Biochemist: The target is a transcriptional regulator from Lactobacillus, possibly just one domain of it.

Its sequence is: MKRAVFLHIESILRGYPRMNDYIKQRLNNKYYSLDDDKAISVLIEQQMVVKNCLVNSTEEDQQLIDSLYFHHDPNKTIDGVAMDLNISRSSLFYKRNKFMEAIRRGLGW

The starting minibinder is: MTREEEFKELLSSPKNRKTFKEVLKAVREFMKANDGNVSMRDKIEVAVKSAKKYTDSPDDIIGLTFFAIYIVSKE

Predicted complex (target, then binder):
């Protein structure tokens, strides 16, 4: 996976918990326009792909993605996350990268 | 909550069931008019525009769109 694509997907995952709020803000825009239509379709597509990948993942992998992106603790290192989940650092990166590849495929990138 | 449970709850409303039929019809007609050569993003845009004709609830618009796209993806 190209680095620019990887960083894009990380940005999507970091925004996922607030994605309904972003969509609602666009739907409620006082000066609603074609740009809002396009942004809503992008946000809903991203939300659907992430949700589908999560539903198709194990509870353990969902906990990993949650700890890395959805409820990230800024005081916790990667080693700390791995320790909390009882997995090696290398297993953590393997599982994360596998999930990121599933997102990339779902988005058609 | 499972995807099926979310859809069942959304469609517990008679108004949402009626609206869903219209949203799904709009997406299906769009796909048929283009021989299925349409992106997921285009289908979402059609679903949102259709739902907005019948409800101003953002949560219902999002949910009805989600369910319609899910259904057509299985066909």
């Amino acid at each position: 996976m190209k680095r620019a694509v990887f960083l894009h997907i990380e940005s999507i995952l970091r925004g996922y918990p607030r994605m309904n709020d972003y969509i609602k803000q666009r739907l409620n825009n006082k000066y609603y326009s074609l740009d809002d239509d396009k942004a809503i379709s992008v946000l809903i597509e991203q939300q659907m792909v992430v949700k589908n990948c999560l539903v198709n993942s194990t509870e353990e992998d969902q906990q990993l993605i949650d700890s890395l992106y959805f409820h990230h603790d800024p005081n916790k290192t990667i080693d700390g996350v791995a320790m909390d989940l009882n997995i090696s650092r290398s297993s953590l990166f393997y599982k994360r990268n596998k999930f990121m590849e599933a997102i990339r495929r779902g988005l058609g990138w | 909550m499972t995807r099926e449970e979310e859809f069942k709850e959304l469609l517990s409303s008679p108004k949402n069931r009626k609206t869903f039929k219209e949203v799904l019809k709009a997406v299906r007609e769009f796909m048929k008019a283009n021989d299925g050569n349409v992106s997921m993003r285009d289908k979402i845009e059609v679903a949102v525009k259709s739902a907005k004709k019948y409800t101003d609830s953002p949560d219902d618009i999002i949910g009805l769109t989600f369910f319609a796209i899910y259904i057509v993806s299985k066909e």

Where do they meet?

Structural biologist: At a mostly helical site running from target Asn20 to Val55, including Tyr32 in a loop. The binder faces it with helices 3 and 4 and a little of helix 1. Every structure and outcome here is computed, and no binding has been measured.

Biochemist: The first round swaps binder Pro58Thr. Is it true that this would impair recognition?

Structural biologist: True, predicted recognition suffers. Either residue at this helix 4 position rests against target Lys24 and Leu27, so those contacts don't explain it. Binder Glu45 ends up near target Asp35, and repulsion may contribute.

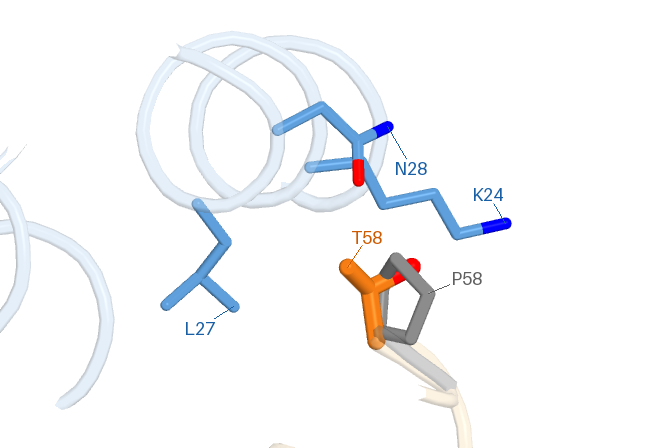
Pro58Thr beside target Lys24, Leu27 and Asn28, with the old side chain gray, the new one orange and target residues blue. Dashes in these pictures mark polar contacts in a single prediction; the discussion ignores those that don't recur across predictions.

Biochemist: How does Arg41His with Ile62Val alter recognition?

Structural biologist: It worsens sharply in the prediction. On helix 3, His41 still meets target Ser41 and Val42 but loses arginine's salt bridge to target Glu45. On helix 4, Val62 keeps the contact with target Ile23. The lost bridge is a plausible cause, though the swaps aren't separated.

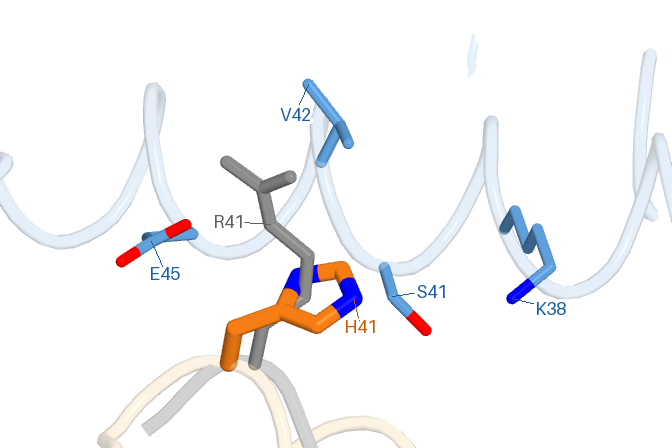
Arg41His with target Ser41, Val42 and Glu45.

Biochemist: How would binder Ile44Glu change the interaction?

Structural biologist: It is expected to weaken it greatly. This helix 3 isoleucine nestles among target Ser41, Ile44, Glu45 and Met48. The variant can't be placed reliably, perhaps because burying a charge beside another acid is costly.

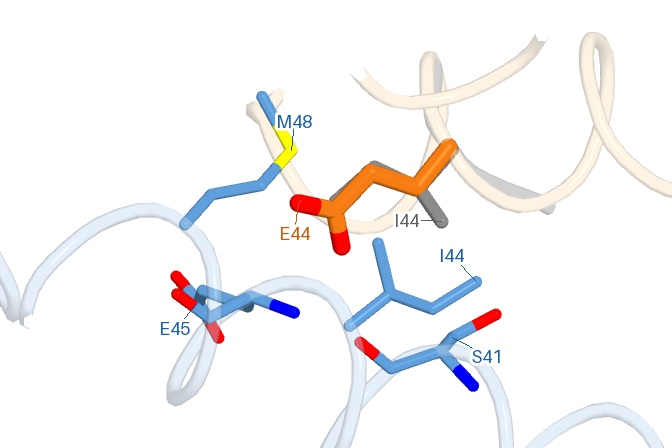
Ile44Glu amid target Ser41, Ile44, Glu45 and Met48.

Biochemist: Do binder Glu45His and Lys52Arg together tighten or loosen the modelled complex?

Structural biologist: They tighten it, and both enter the current lead. On helix 3, Glu45 sits near the similarly charged target Asp37, whereas His45 lies against it without that repulsion. Arg52 trades lysine's hydrogen bond to target Tyr32 for packing. Either swap could supply the gain.

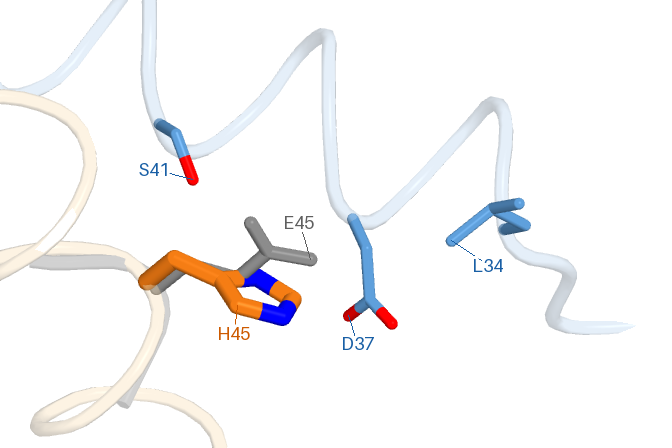
Glu45His near target Leu34, Asp37 and Ser41.

Biochemist: Where should Pro58Ala rank against the current lead?

Structural biologist: About level in predicted binding, so it isn't kept. Alanine preserves the contacts with target Lys24 and Leu27, suggesting that proline's ring is dispensable.

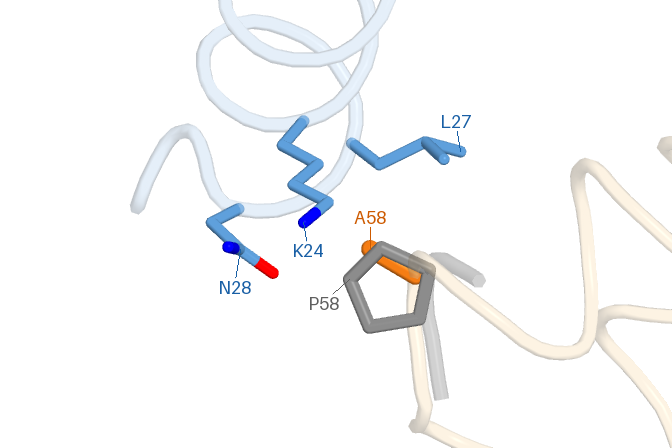
Pro58Ala with target Lys24, Leu27 and Asn28.

Biochemist: Arg52Ile would impair recognition. True?

Structural biologist: True, and the predicted loss is large. Arginine lies against target Tyr32, while isoleucine only grazes it and target Leu27. The shorter, branched side chain probably lacks the reach.

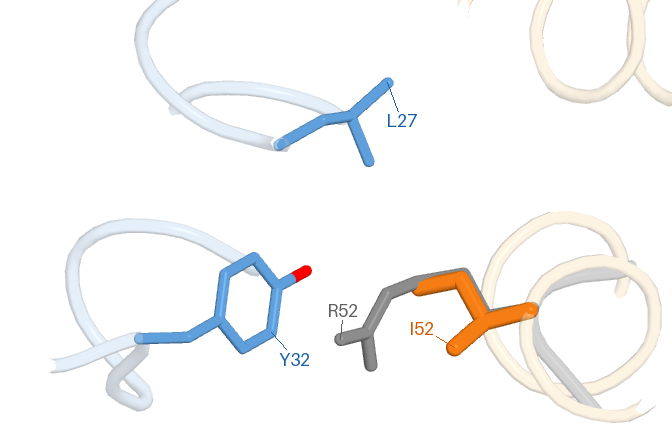
Arg52Ile beside target Leu27 and Tyr32.

Biochemist: What does Met40Leu do to recognition?

Structural biologist: Predicted recognition is essentially unchanged, and methionine stays. In the current lead, this helix 3 residue leans on target Met48. Leucine leans on target Glu45 instead, apparently an even trade.

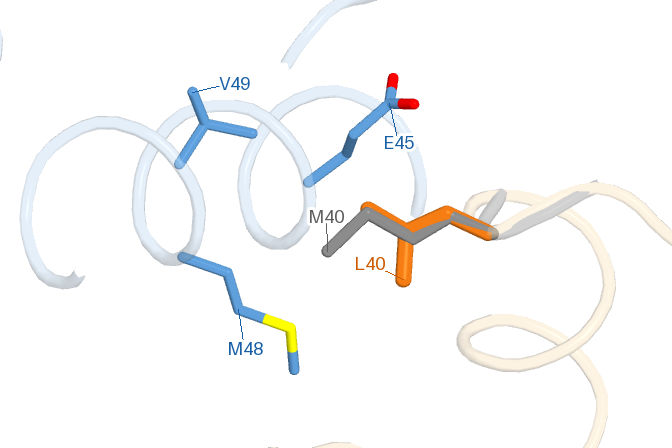
Met40Leu with target Glu45, Met48 and Val49.

Biochemist: How would Arg3Thr plus Met40Glu change the interaction?

Structural biologist: They would weaken it, by the prediction. On helix 1, Arg3's hydrogen bond to target Asn52 disappears, and threonine finds no lasting partner. Glu40 leaves target Met48 and merely brushes target Glu45, another acid. Binder Arg41 and Ile44 also lose some packing. Neither swap can be blamed alone.

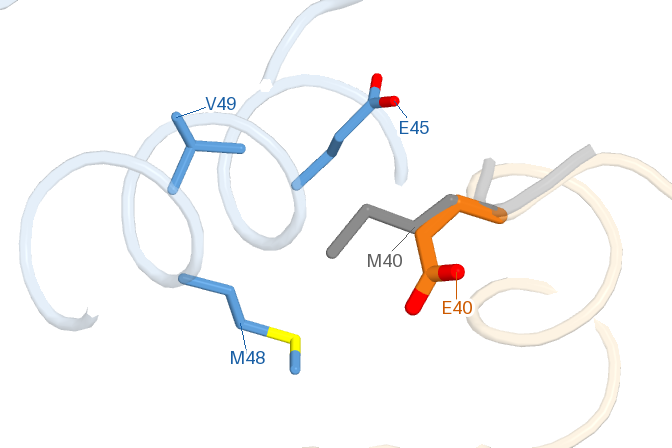
Met40Glu near target Glu45, Met48 and Val49.

Biochemist: Does Met40Tyr tighten or loosen the modelled complex?

Structural biologist: It loosens it. Tyrosine keeps target Met48 and adds target Glu45, so the contacts offer no clear reason. Its rigid ring may fit less comfortably than methionine or leucine.

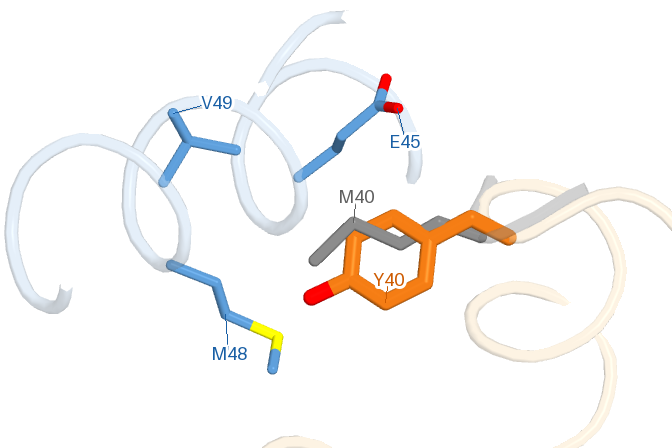
Met40Tyr beside target Glu45, Met48 and Val49.

Biochemist: How should Ile69Trp rank against the current lead?

Structural biologist: Far below it in predicted binding. Both residues reach target Met48 from helix 4, and the variant even adds contacts through binder Arg3 and Met40. Crowding by the bulky indole is possible, but the contacts don't show it.

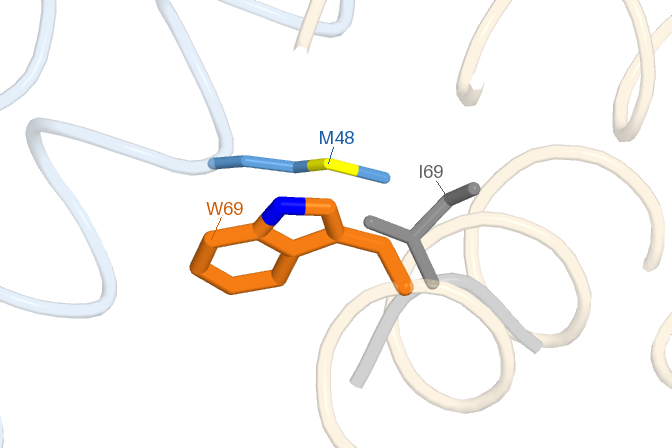
Ile69Trp with target Met48.

Biochemist: Glu6Lys with Thr65Pro would impair recognition. Is that so?

Structural biologist: Yes, severely, in the prediction. On helix 1, Glu6's salt bridge with target Lys51 gives way to neighbouring positive charges. Pro65 loses threonine's contact with target Ile44 and, lacking a backbone amide hydrogen, may distort helix 4. Either or both could be responsible.

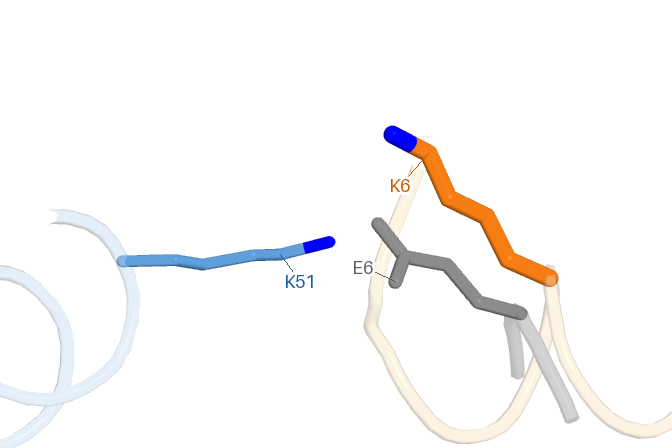
Glu6Lys beside target Lys51.

Biochemist: How do Arg3Trp and Ile62Phe alter recognition?

Structural biologist: Predicted recognition becomes much worse. Trp3 keeps a hydrogen bond to target Asn52 and packs against it and target Lys51 and Val55. Phe62 leaves target Ile23 for Gln47, Met48 and Lys51. The binder shifts, and its Met40 and Arg41 lose packing. Added bulk may displace it, though I can't say which swap matters more.

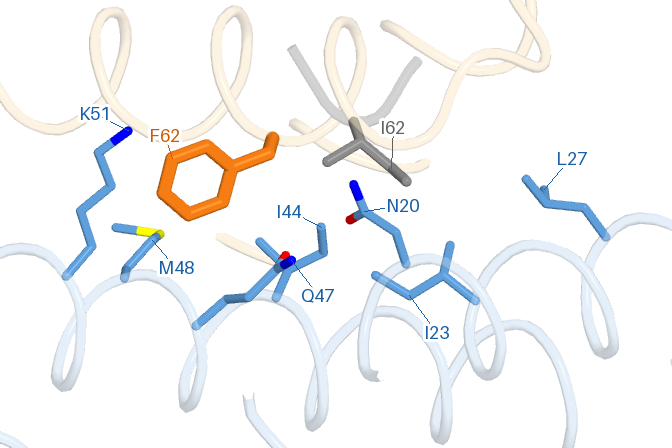
Ile62Phe with target residues including Ile23, Gln47, Met48 and Lys51.

Biochemist: How would Thr65Val change the interaction?

Structural biologist: Little change is predicted, so threonine stays. The similarly shaped valine also contacts target Ile44, suggesting the hydroxyl isn't essential. Binder Ile44 loses touch with target Met48 at no evident cost.

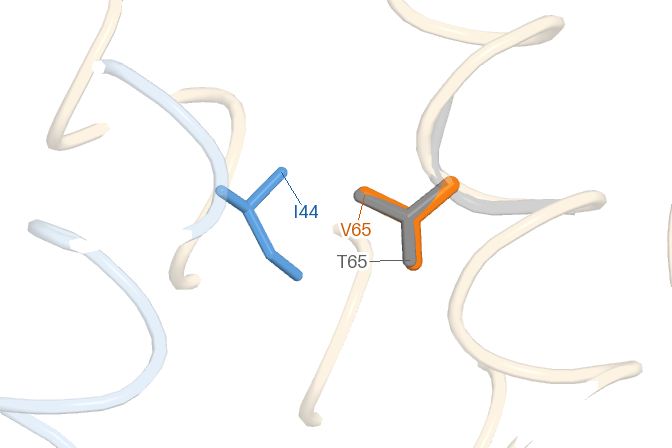
Thr65Val next to target Ile44.

Biochemist: Does Arg41Leu make the modelled complex tighter or looser?

Structural biologist: Looser. Leucine still covers target Ser41, Val42 and Glu45 but can't form the salt bridge to that glutamate. This points to the charge mattering, although binder Met40 and His45 also lose contacts.

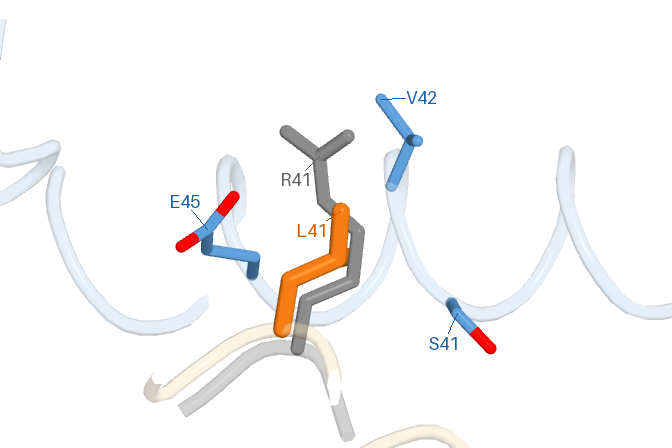
Arg41Leu with target Ser41, Val42 and Glu45.

Biochemist: Where does binder Ile44Thr rank against the current lead?

Structural biologist: Far below it in computed binding. Threonine retains target Ser41 and Ile44 but no longer reaches target Glu45 or Met48. Together with the Ile44Glu round, that suggests this spot needs a sizeable nonpolar side chain.

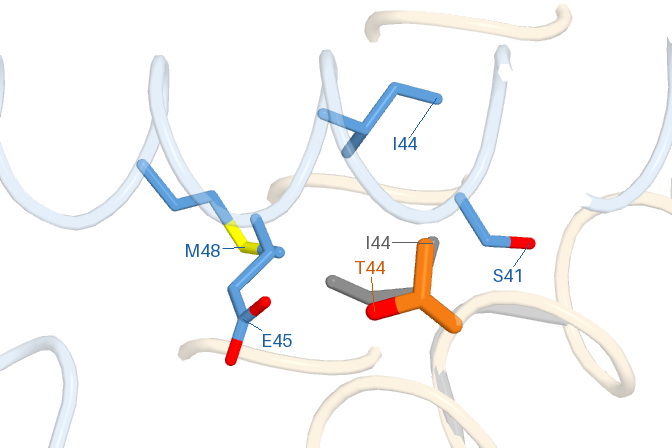
Ile44Thr among target Ser41, Ile44, Glu45 and Met48.

Biochemist: Phe66His would impair recognition. True?

Structural biologist: Not true; predicted recognition improves, and the swap joins the current lead. On helix 4, phenylalanine rests on target Met48 and Lys51. Histidine keeps Met48, gives up Lys51, and both packs against and hydrogen-bonds to target Gln47. A smaller, polar ring seems to suit this partly polar patch.

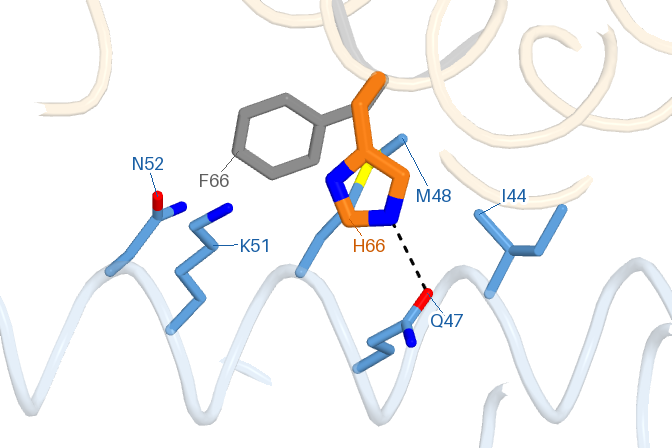
Phe66His near target Gln47, Met48 and Lys51.

Biochemist: How does Val48Phe with His66Gln alter recognition?

Structural biologist: It worsens in the prediction. On helix 3, Phe48 adds target Leu27 to valine's contact with target Ile40, while binder Ile61 loses that leucine. Gln66 hydrogen-bonds to target Gln47 and Lys51 and still meets target Met48, but lacks histidine's packing against Gln47. Poorer packing from either swap might outweigh the added hydrogen bonds.

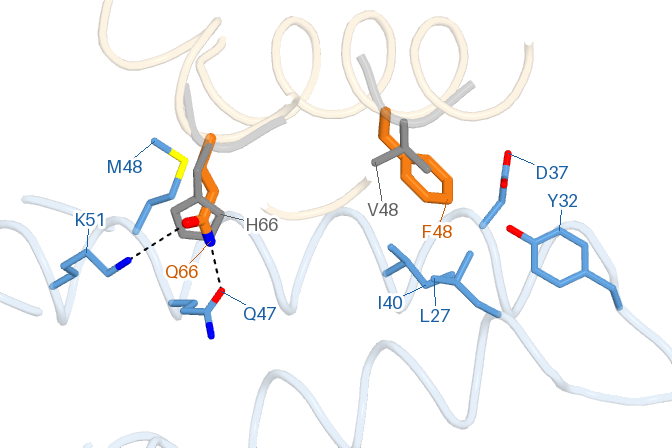
His66Gln and Val48Phe with target Leu27, Ile40, Gln47, Met48 and Lys51.

Biochemist: Which design is best overall?

Structural biologist: The one carrying Glu45His, Lys52Arg and Phe66His. Its predicted binding is far better than the starting design's, and its interface is modelled with confidence.

Its sequence is: MTREEEFKELLSSPKNRKTFKEVLKAVREFMKANDGNVSMRDKIHVAVKSARKYTDSPDDIIGLTHFAIYIVSKE

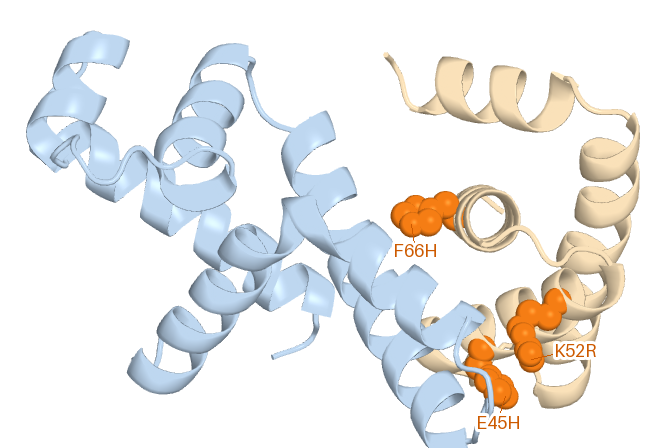
The final complex, with the target pale blue, the binder pale orange and side chains that differ from the start as orange spheres.

Biochemist: So what does this target want from a binder?

Structural biologist: On helix 3, the predictions favor nonpolar Ile44 at the centre, positive Arg41 opposite target Glu45, and a long Arg52 reaching target Tyr32. They favor histidine over an acid near target Asp37, though that swap is only seen alongside Lys52Arg. On helix 4, they favor His66 against target Gln47 and the modestly sized Ile69 on target Met48. Binder Arg3, Glu6 and Ile62 look worth keeping, on evidence from paired swaps only.

The binder tolerates leucine at 40, alanine at 58 and valine at 65. The predictions disfavor polar residues at 44, losing the charge at 41, isoleucine at 52, threonine at 58 and big aromatic rings at 40 or 69. Fit and matching charge appear to matter more than extra contacts.